Engineer: Which surface of the target does the binder cover?

Analyst: A mostly helical face of a LuxR-family regulatory protein from an unclassified Devosia, with a hydrophobic patch flanked by charged residues and loops. Nothing here has been measured: the structures and all effects on binding are computed predictions.

Engineer: The target sequence is METTIVLEHELTPREEEVLGLILAGNTNKRIGAILGISPRTVEVHRLHIMVKFHAANIVDLCIRCRDWAPKTRVVSKQLEAVGAR

The starting antibody Fv is VH: DVQLQESGPSLVKPSQTLSLTCSVTGDSVALGFWSWIRKFPGNRLEYMGYVNYEGDTDYNPSLKSRISITRDTSKNQYYLDLNSVTTEDTATYYCANLYPAYWGQGTLVTVSA VL: DIVLTQSPATLSVTPGNSVSLSCRASQSIDNDLHWYQQKSHESPRLLIKFASTLESGIPSRFSGSGSGTDFTLSINSVETEDFGMYFCQQTKTVLSTFGGGTKLEIK

Co-folded model of the target and the binder:
Amino acid sequence: METTIVLEHELTPREEEVLGLILAGNTNKRIGAILGISPRTVEVHRLHIMVKFHAANIVDLCIRCRDWAPKTRVVSKQLEAVGAR
Amino acid sequence: DVQLQESGPSLVKPSQTLSLTCSVTGDSVALGFWSWIRKFPGNRLEYMGYVNYEGDTDYNPSLKSRISITRDTSKNQYYLDLNSVTTEDTATYYCANLYPAYWGQGTLVTVSA
Amino acid sequence: DIVLTQSPATLSVTPGNSVSLSCRASQSIDNDLHWYQQKSHESPRLLIKFASTLESGIPSRFSGSGSGTDFTLSINSVETEDFGMYFCQQTKTVLSTFGGGTKLEIK
């Protein structure tokens, strides 16, 4: 096990998008609006992300992901467009 | 160390409201995802519903007209209210955070006259 | 409604033998399937998450496999402490569902 991010499973592309928007401070409703999915669907992705990072809460997730970067350009562009809200 | 502990009555009469409290230590109710789950006699588990870190709720459709889950972040607790109970609601009730997986010890609630 | 069907309902085994428990989903749930053990008078204990990932602290004699609709929990060389109920749970939806359970008992 490495000393960096402990990721027990790879994120799906949608989970990467959701994670990036979580780290930018968005609510489930806002993430849903940005991604064109329901807030309920966002909640599923969020819960899976929390398990995959072994994070107890959103603060812990943010700490574990401080050096994380998205694999896709789409998530990076969405983060730039939304900004830190 | 996250701990969840259920409290409330062990006996409730039919037609009354079953009210349970989950006390959380070692984590903040305001930041987590909190569920109620029950186990019937015969070992069937039923997911009842949740309250999330934003205060939003959703409930099992079979219970939706009778169930309410709320939280009090200042007390670090969340609650189950189940209205109009019948003997079919006799079960062991668990509070839980499923991600990561933390379960309370469970409390048996018997509904009988 | 995602229904999880576990089989067999009861499985009798002599300690030292290996067993497999089945969980079948009514529709694809990808790998969003988790396995729990519950002994009498205890809370459920997570064993396997996302079909095949062993939870920290769980003995390596437990393993999980499958995806889509067909899932298997395997226990190599069952020990006396392994007897009890086993449940599968899907989290493809936030309002998750559980299987009916398999009782593992001594033969």

Numbering runs sequentially along each chain, without an antibody scheme. How do the two meet?

Analyst: VH F33, VH Y99, VL F50 and VL V94 cover the target's central helix, around V44, L47, H48 and V51. CDR-H2 meets target N28, R40, E43 and R46, while CDR-H1 lies against target N57, I58 and V59.

Engineer: What does VH D58G do?

Analyst: It is predicted to be harmless, and the start remains the running best. In CDR-H2, D58 forms a salt bridge with target R40, which glycine only grazes. That ion pair appears dispensable, perhaps because water competes for it.

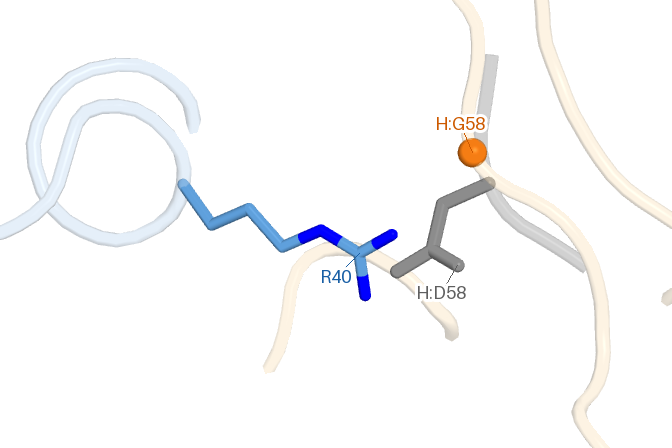
VH D58G near target R40, with the old side chain gray, the new one orange and target residues blue. Throughout, dashed lines are the polar contacts of just the one model drawn; the text counts only contacts that most of the models share.

Engineer: And VH D58Q?

Analyst: This mutant is predicted to bind more weakly and is dropped. Neutral glutamine cannot form the salt bridge to target R40, but neither can glycine, so charge alone is no explanation. The complex has no reliable pose to offer another.

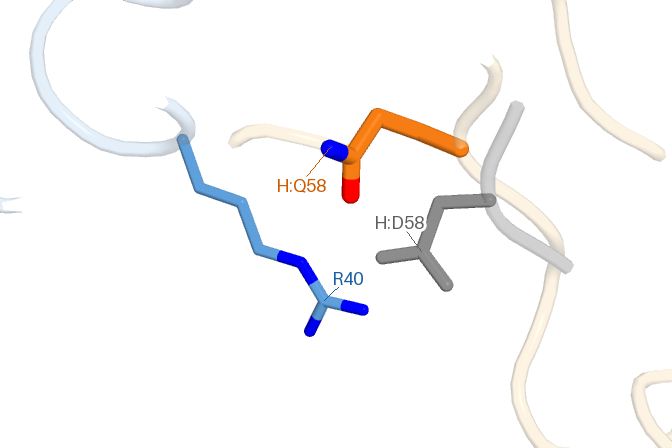
VH D58Q beside target R40.

Engineer: What about VH F33Y + VL T53S?

Analyst: Predicted binding is about unchanged, so the start stays. In CDR-H1, tyrosine keeps phenylalanine's contacts with target E43 and L47, reaches M50, and hydrogen-bonds to E43 and R46. In CDR-L2, serine loses threonine's hydrogen bond to target H9. Gain and loss may cancel.

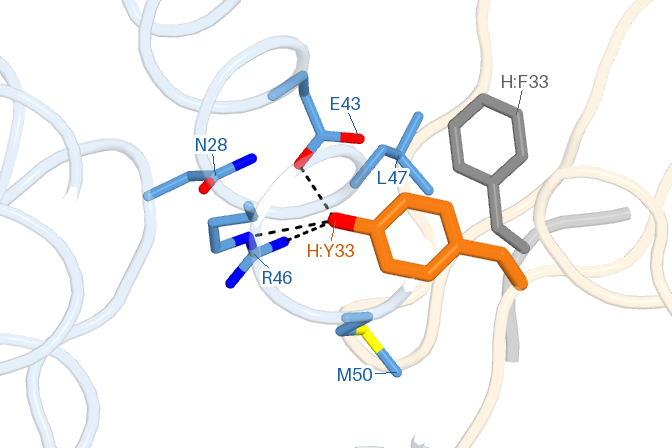
VH F33Y among target N28, E43, R46, L47 and M50.

Engineer: How does VH Y99I + VL K49Q fare?

Analyst: The pair is computed to be favorable and becomes the running best. In CDR-H3, tyrosine lies against target L47 and V51, and the smaller isoleucine keeps V51. The VL framework substitution trades a salt bridge with target E8 for contact with H9. Elsewhere, VH E54 gains a salt bridge to target R46. The fit may be easier, but neither substitution can be credited separately.

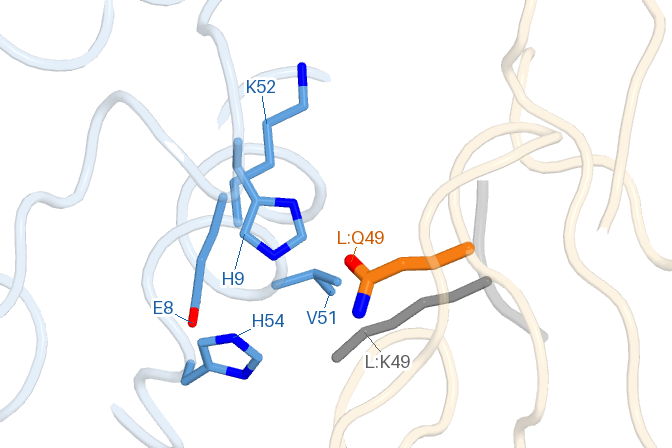
VL K49Q with target E8, H9, V51, K52 and H54.

Engineer: What happens with VH P100S + VL T91I?

Analyst: Predicted binding is improved, and both are carried forward. Neither proline nor serine at VH 100 holds the target steadily. In CDR-L3, isoleucine loses threonine's side-chain hydrogen bond to target H48 but keeps the backbone one. VH I99 gains target M50, and VL V94 regains target E43 and V44, suggesting that the loops settle better against the helix.

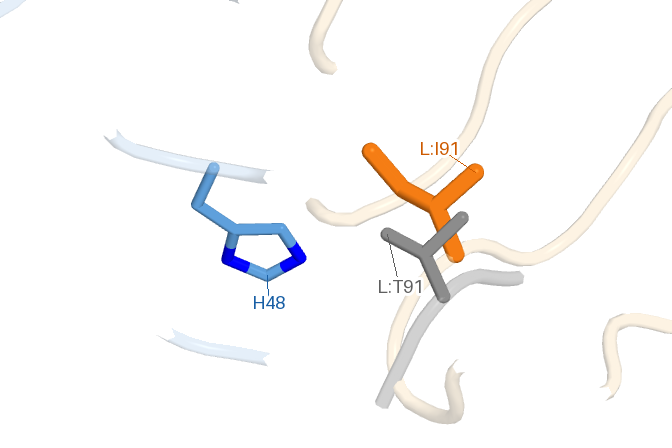
VL T91I next to target H48.

Engineer: And VH L31Y + VH Y50S?

Analyst: That combination is predicted to be harmful and is set aside. Tyrosine preserves leucine's contacts with target N57, I58 and V59, including the backbone hydrogen bond to I58. Serine in CDR-H2 gives up a faint contact with target E43. VL V94 loses target V44 and L47, which may account for the cost.

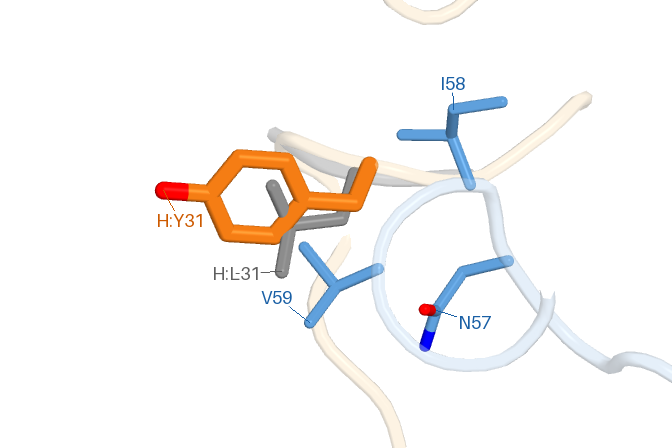
VH L31Y against target N57, I58 and V59.

Engineer: Suppose we take VH Y50S + VL I91E.

Analyst: Predicted binding is greatly reduced, so the running best stands. The pose changes: VL 91 leaves target H48, and the glutamate forms a salt bridge with R40 and backbone hydrogen bonds with S38 and T41. The serine only brushes target R40. These new bonds apparently cannot compensate for the original arrangement.

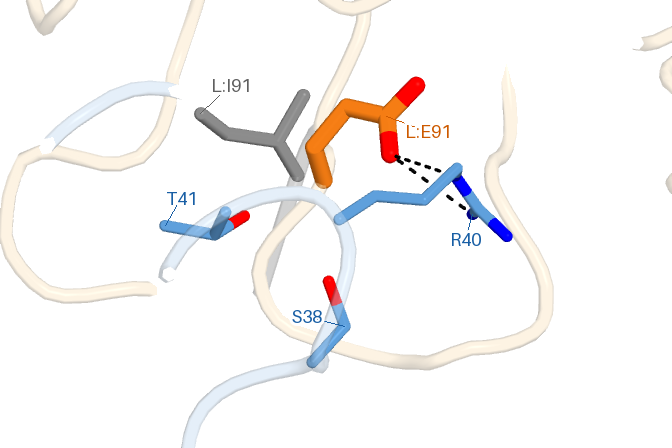
VL I91E with target S38, R40 and T41, the old binder laid onto the new pose.

Engineer: What does VH L31Y do alone?

Analyst: It is computed to be strongly unfavorable and is dropped. Of leucine's partners, tyrosine keeps only target N57, losing I58, V59 and the backbone hydrogen bond. VH E54 also leaves target T27 and N28. The ring may fit poorly here, though the contacts don't explain why adding VH Y50S softens the loss.

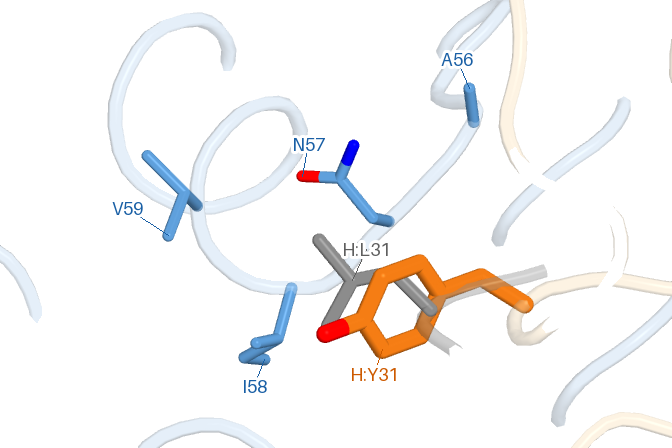
VH L31Y near target A56, N57, I58 and V59.

Engineer: How about VH Y53L?

Analyst: The mutant is predicted to bind more weakly, leaving the running best in place. Leucine still rests against target R46 and I58 but lacks tyrosine's hydrogen bond to R46. VH F33 also loses target L47, and VL F50 loses target H48. Hydrophobic bulk alone seems insufficient at this CDR-H2 position.

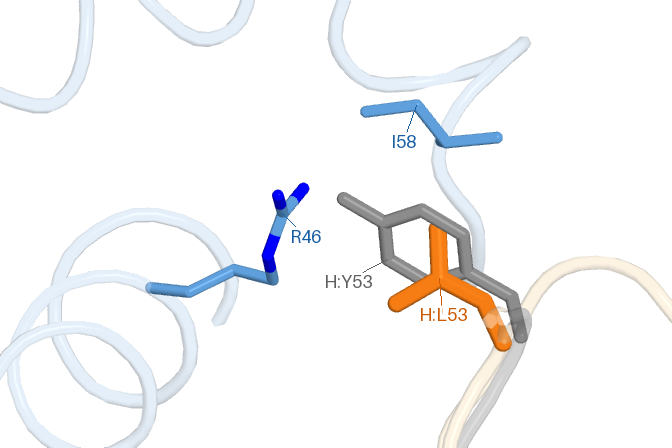
VH Y53L beside target R46 and I58.

Engineer: And VH D27Y + VH Y53K?

Analyst: Together they are predicted to be very harmful, and neither is kept. In the running best, VH D27 hydrogen-bonds to target N57 and VH Y53 to target R46. Lysine could repel that arginine, but the mutant's pose is too uncertain to tell.

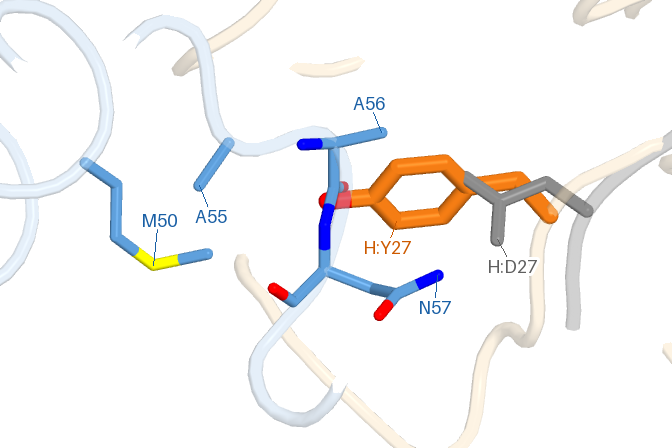
VH D27Y near target M50, A55, A56 and N57, the mutant laid onto the earlier design's pose.

Engineer: What comes of VH I99R?

Analyst: Predicted binding is sharply reduced, so isoleucine stays. It sits against target L47, M50 and V51, whereas arginine lies against H54 and A55 instead. VH F33 loses target L47 too. A long, charged side chain probably suits this hydrophobic patch poorly.

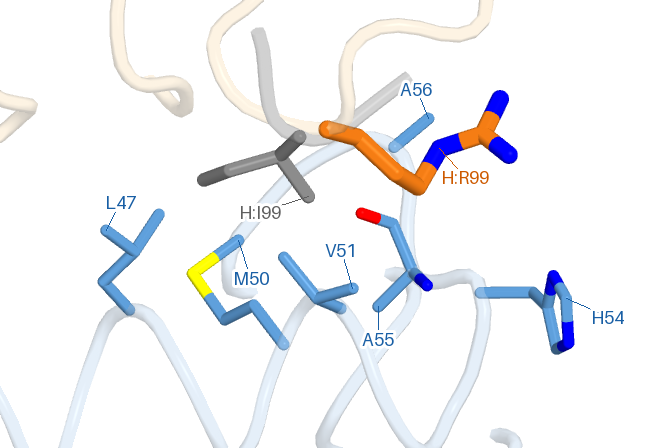
VH I99R with target L47, M50, V51, H54, A55 and A56.

Engineer: What about VH Y53H + VL D32A?

Analyst: This pair is computed to be highly unfavorable and is discarded. Histidine still touches target R46 but loses tyrosine's hydrogen bond to it and the contact with I58. In CDR-L1, alanine scarcely reaches target H48, where aspartate rested. The salt bridge from VH E54 to target R46 also goes. Either substitution could contribute.

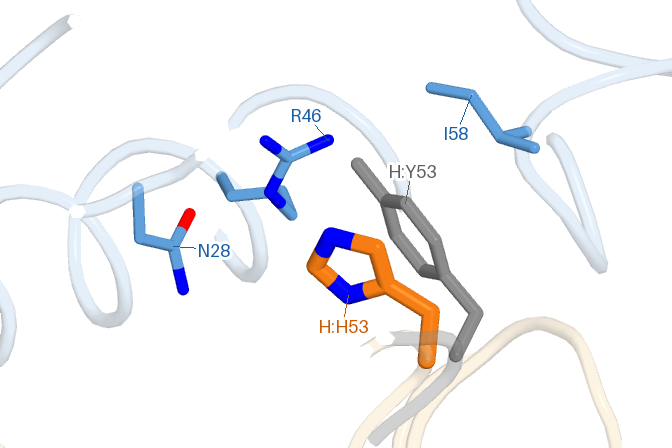
VH Y53H among target N28, R46 and I58.

Engineer: And VH E54M?

Analyst: It is predicted to bind far more weakly and is not kept. This CDR-H2 glutamate touches target T27, accepts a hydrogen bond from the N28 backbone and pairs with R46. Methionine has no carboxylate for those bonds, a plausible cause, although no dependable pose emerges.

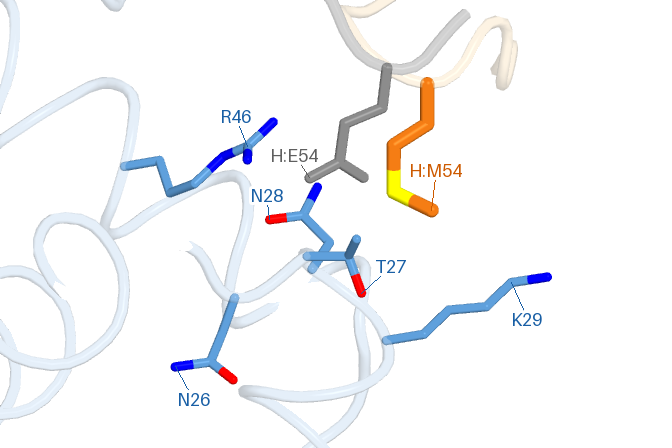
VH E54M near target N26, T27, N28, K29 and R46, the mutant laid onto the earlier design's pose.

Engineer: How does VH I99T turn out?

Analyst: Threonine is predicted to be very harmful, so the running best holds. It retains isoleucine's contacts with target L47, M50 and V51 and adds a hydrogen bond to the A55 backbone, while VH E54 loses target T27 and its salt bridge to R46. A hydroxyl against the hydrophobic patch may be costly, but the local contacts hardly explain so large a loss.

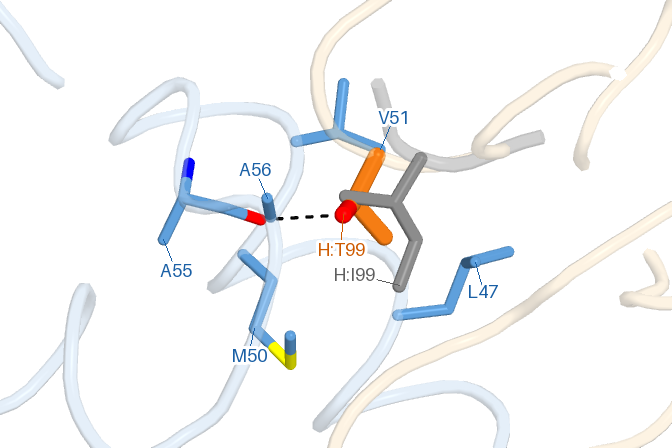
VH I99T with target L47, M50, V51, A55 and A56.

Engineer: What of VH Y53H + VL K92N?

Analyst: Predicted binding is greatly reduced, and both are dropped. Histidine again loses target I58 and the hydrogen bond to R46, and the VH E54 salt bridge disappears. In CDR-L3, lysine grazes target V44, and asparagine grazes V44 and H48. The recurring pattern points toward histidine, though no mutant isolates it.

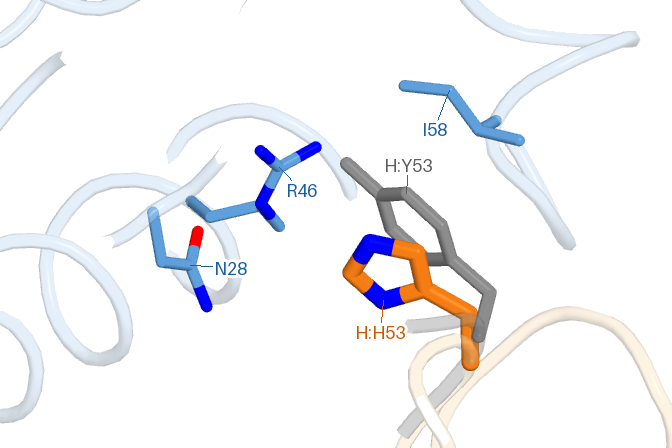
VH Y53H next to target N28, R46 and I58.

Engineer: And VH I99G?

Analyst: It is predicted to be helpful and becomes the running best. Glycine gives up isoleucine's packing with target L47, M50 and V51, only skimming M50, V51, H54 and A55. VH V2 and D27 now reach target A56, although D27 also nears the like charge of target D60. VH L31 loses target N57 and V59, and VH Y53 its hydrogen bond to target R46. Removing the side chain may let VH approach the A56 loop without burying a polar group, as threonine might.

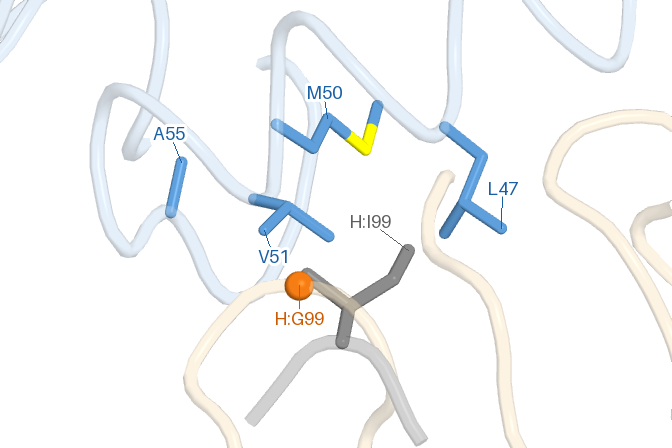
VH I99G with target L47, M50, V51 and A55.

Engineer: What does VH Y53R + VH D58E do?

Analyst: The mutant is predicted to bind much more weakly and is set aside. Tyrosine at this stage hydrogen-bonds to target N28 and touches E43, R46 and I58. Arginine keeps I58 but brings a positive charge close to R46. Glutamate preserves aspartate's salt bridge with target R40, so repulsion at VH 53 is the likelier cause, though not isolated.

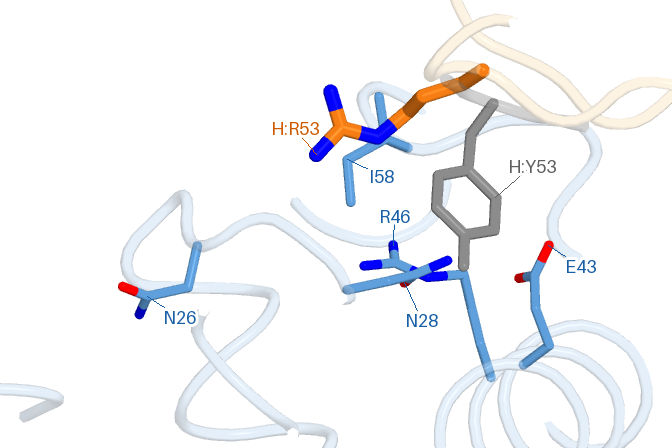
VH Y53R among target N26, N28, E43, R46 and I58.

Engineer: Which design is best overall?

Analyst: The one carrying VH Y99G + VH P100S + VL K49Q + VL T91I. It is predicted to bind far more tightly than the start, with moderate confidence in the modelled interface.

Its sequence is VH: DVQLQESGPSLVKPSQTLSLTCSVTGDSVALGFWSWIRKFPGNRLEYMGYVNYEGDTDYNPSLKSRISITRDTSKNQYYLDLNSVTTEDTATYYCANLGSAYWGQGTLVTVSA VL: DIVLTQSPATLSVTPGNSVSLSCRASQSIDNDLHWYQQKSHESPRLLIQFASTLESGIPSRFSGSGSGTDFTLSINSVETEDFGMYFCQQIKTVLSTFGGGTKLEIK

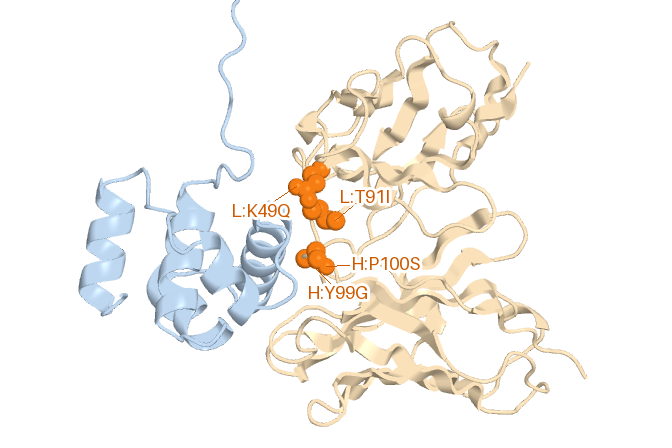
The whole final complex, with the target pale blue, the binder pale orange and side chains that differ from the start as orange spheres.

Engineer: So what does this target want from a binder?

Analyst: The predictions favor nonpolar cover for the target's central helix: aromatic rings at VH 33 and VL 50, with VH L98 and VL V94 against target L47. The backbone of VL I91 hydrogen-bonds to target H48, and neutral VL Q49 to the backbone of target V51.

Around target N28 and R46, they favor tyrosine at VH 53 and glutamate at VH 54. VH Y50 and N52 supply hydrogen bonds to target E43, while the salt bridge to target R40 appears optional. Along target A56 to I58, they favor leucine at VH 31 and glycine at VH 99, with VH D27, S28 and N97 providing hydrogen bonds.

They disfavor tyrosine at VH 31, methionine at VH 54, glutamine at VH 58, and arginine or threonine at VH 99. Leucine at VH 53 is disfavored too, as are histidine and positive side chains there and glutamate at VL 91, though these last appear only in combinations.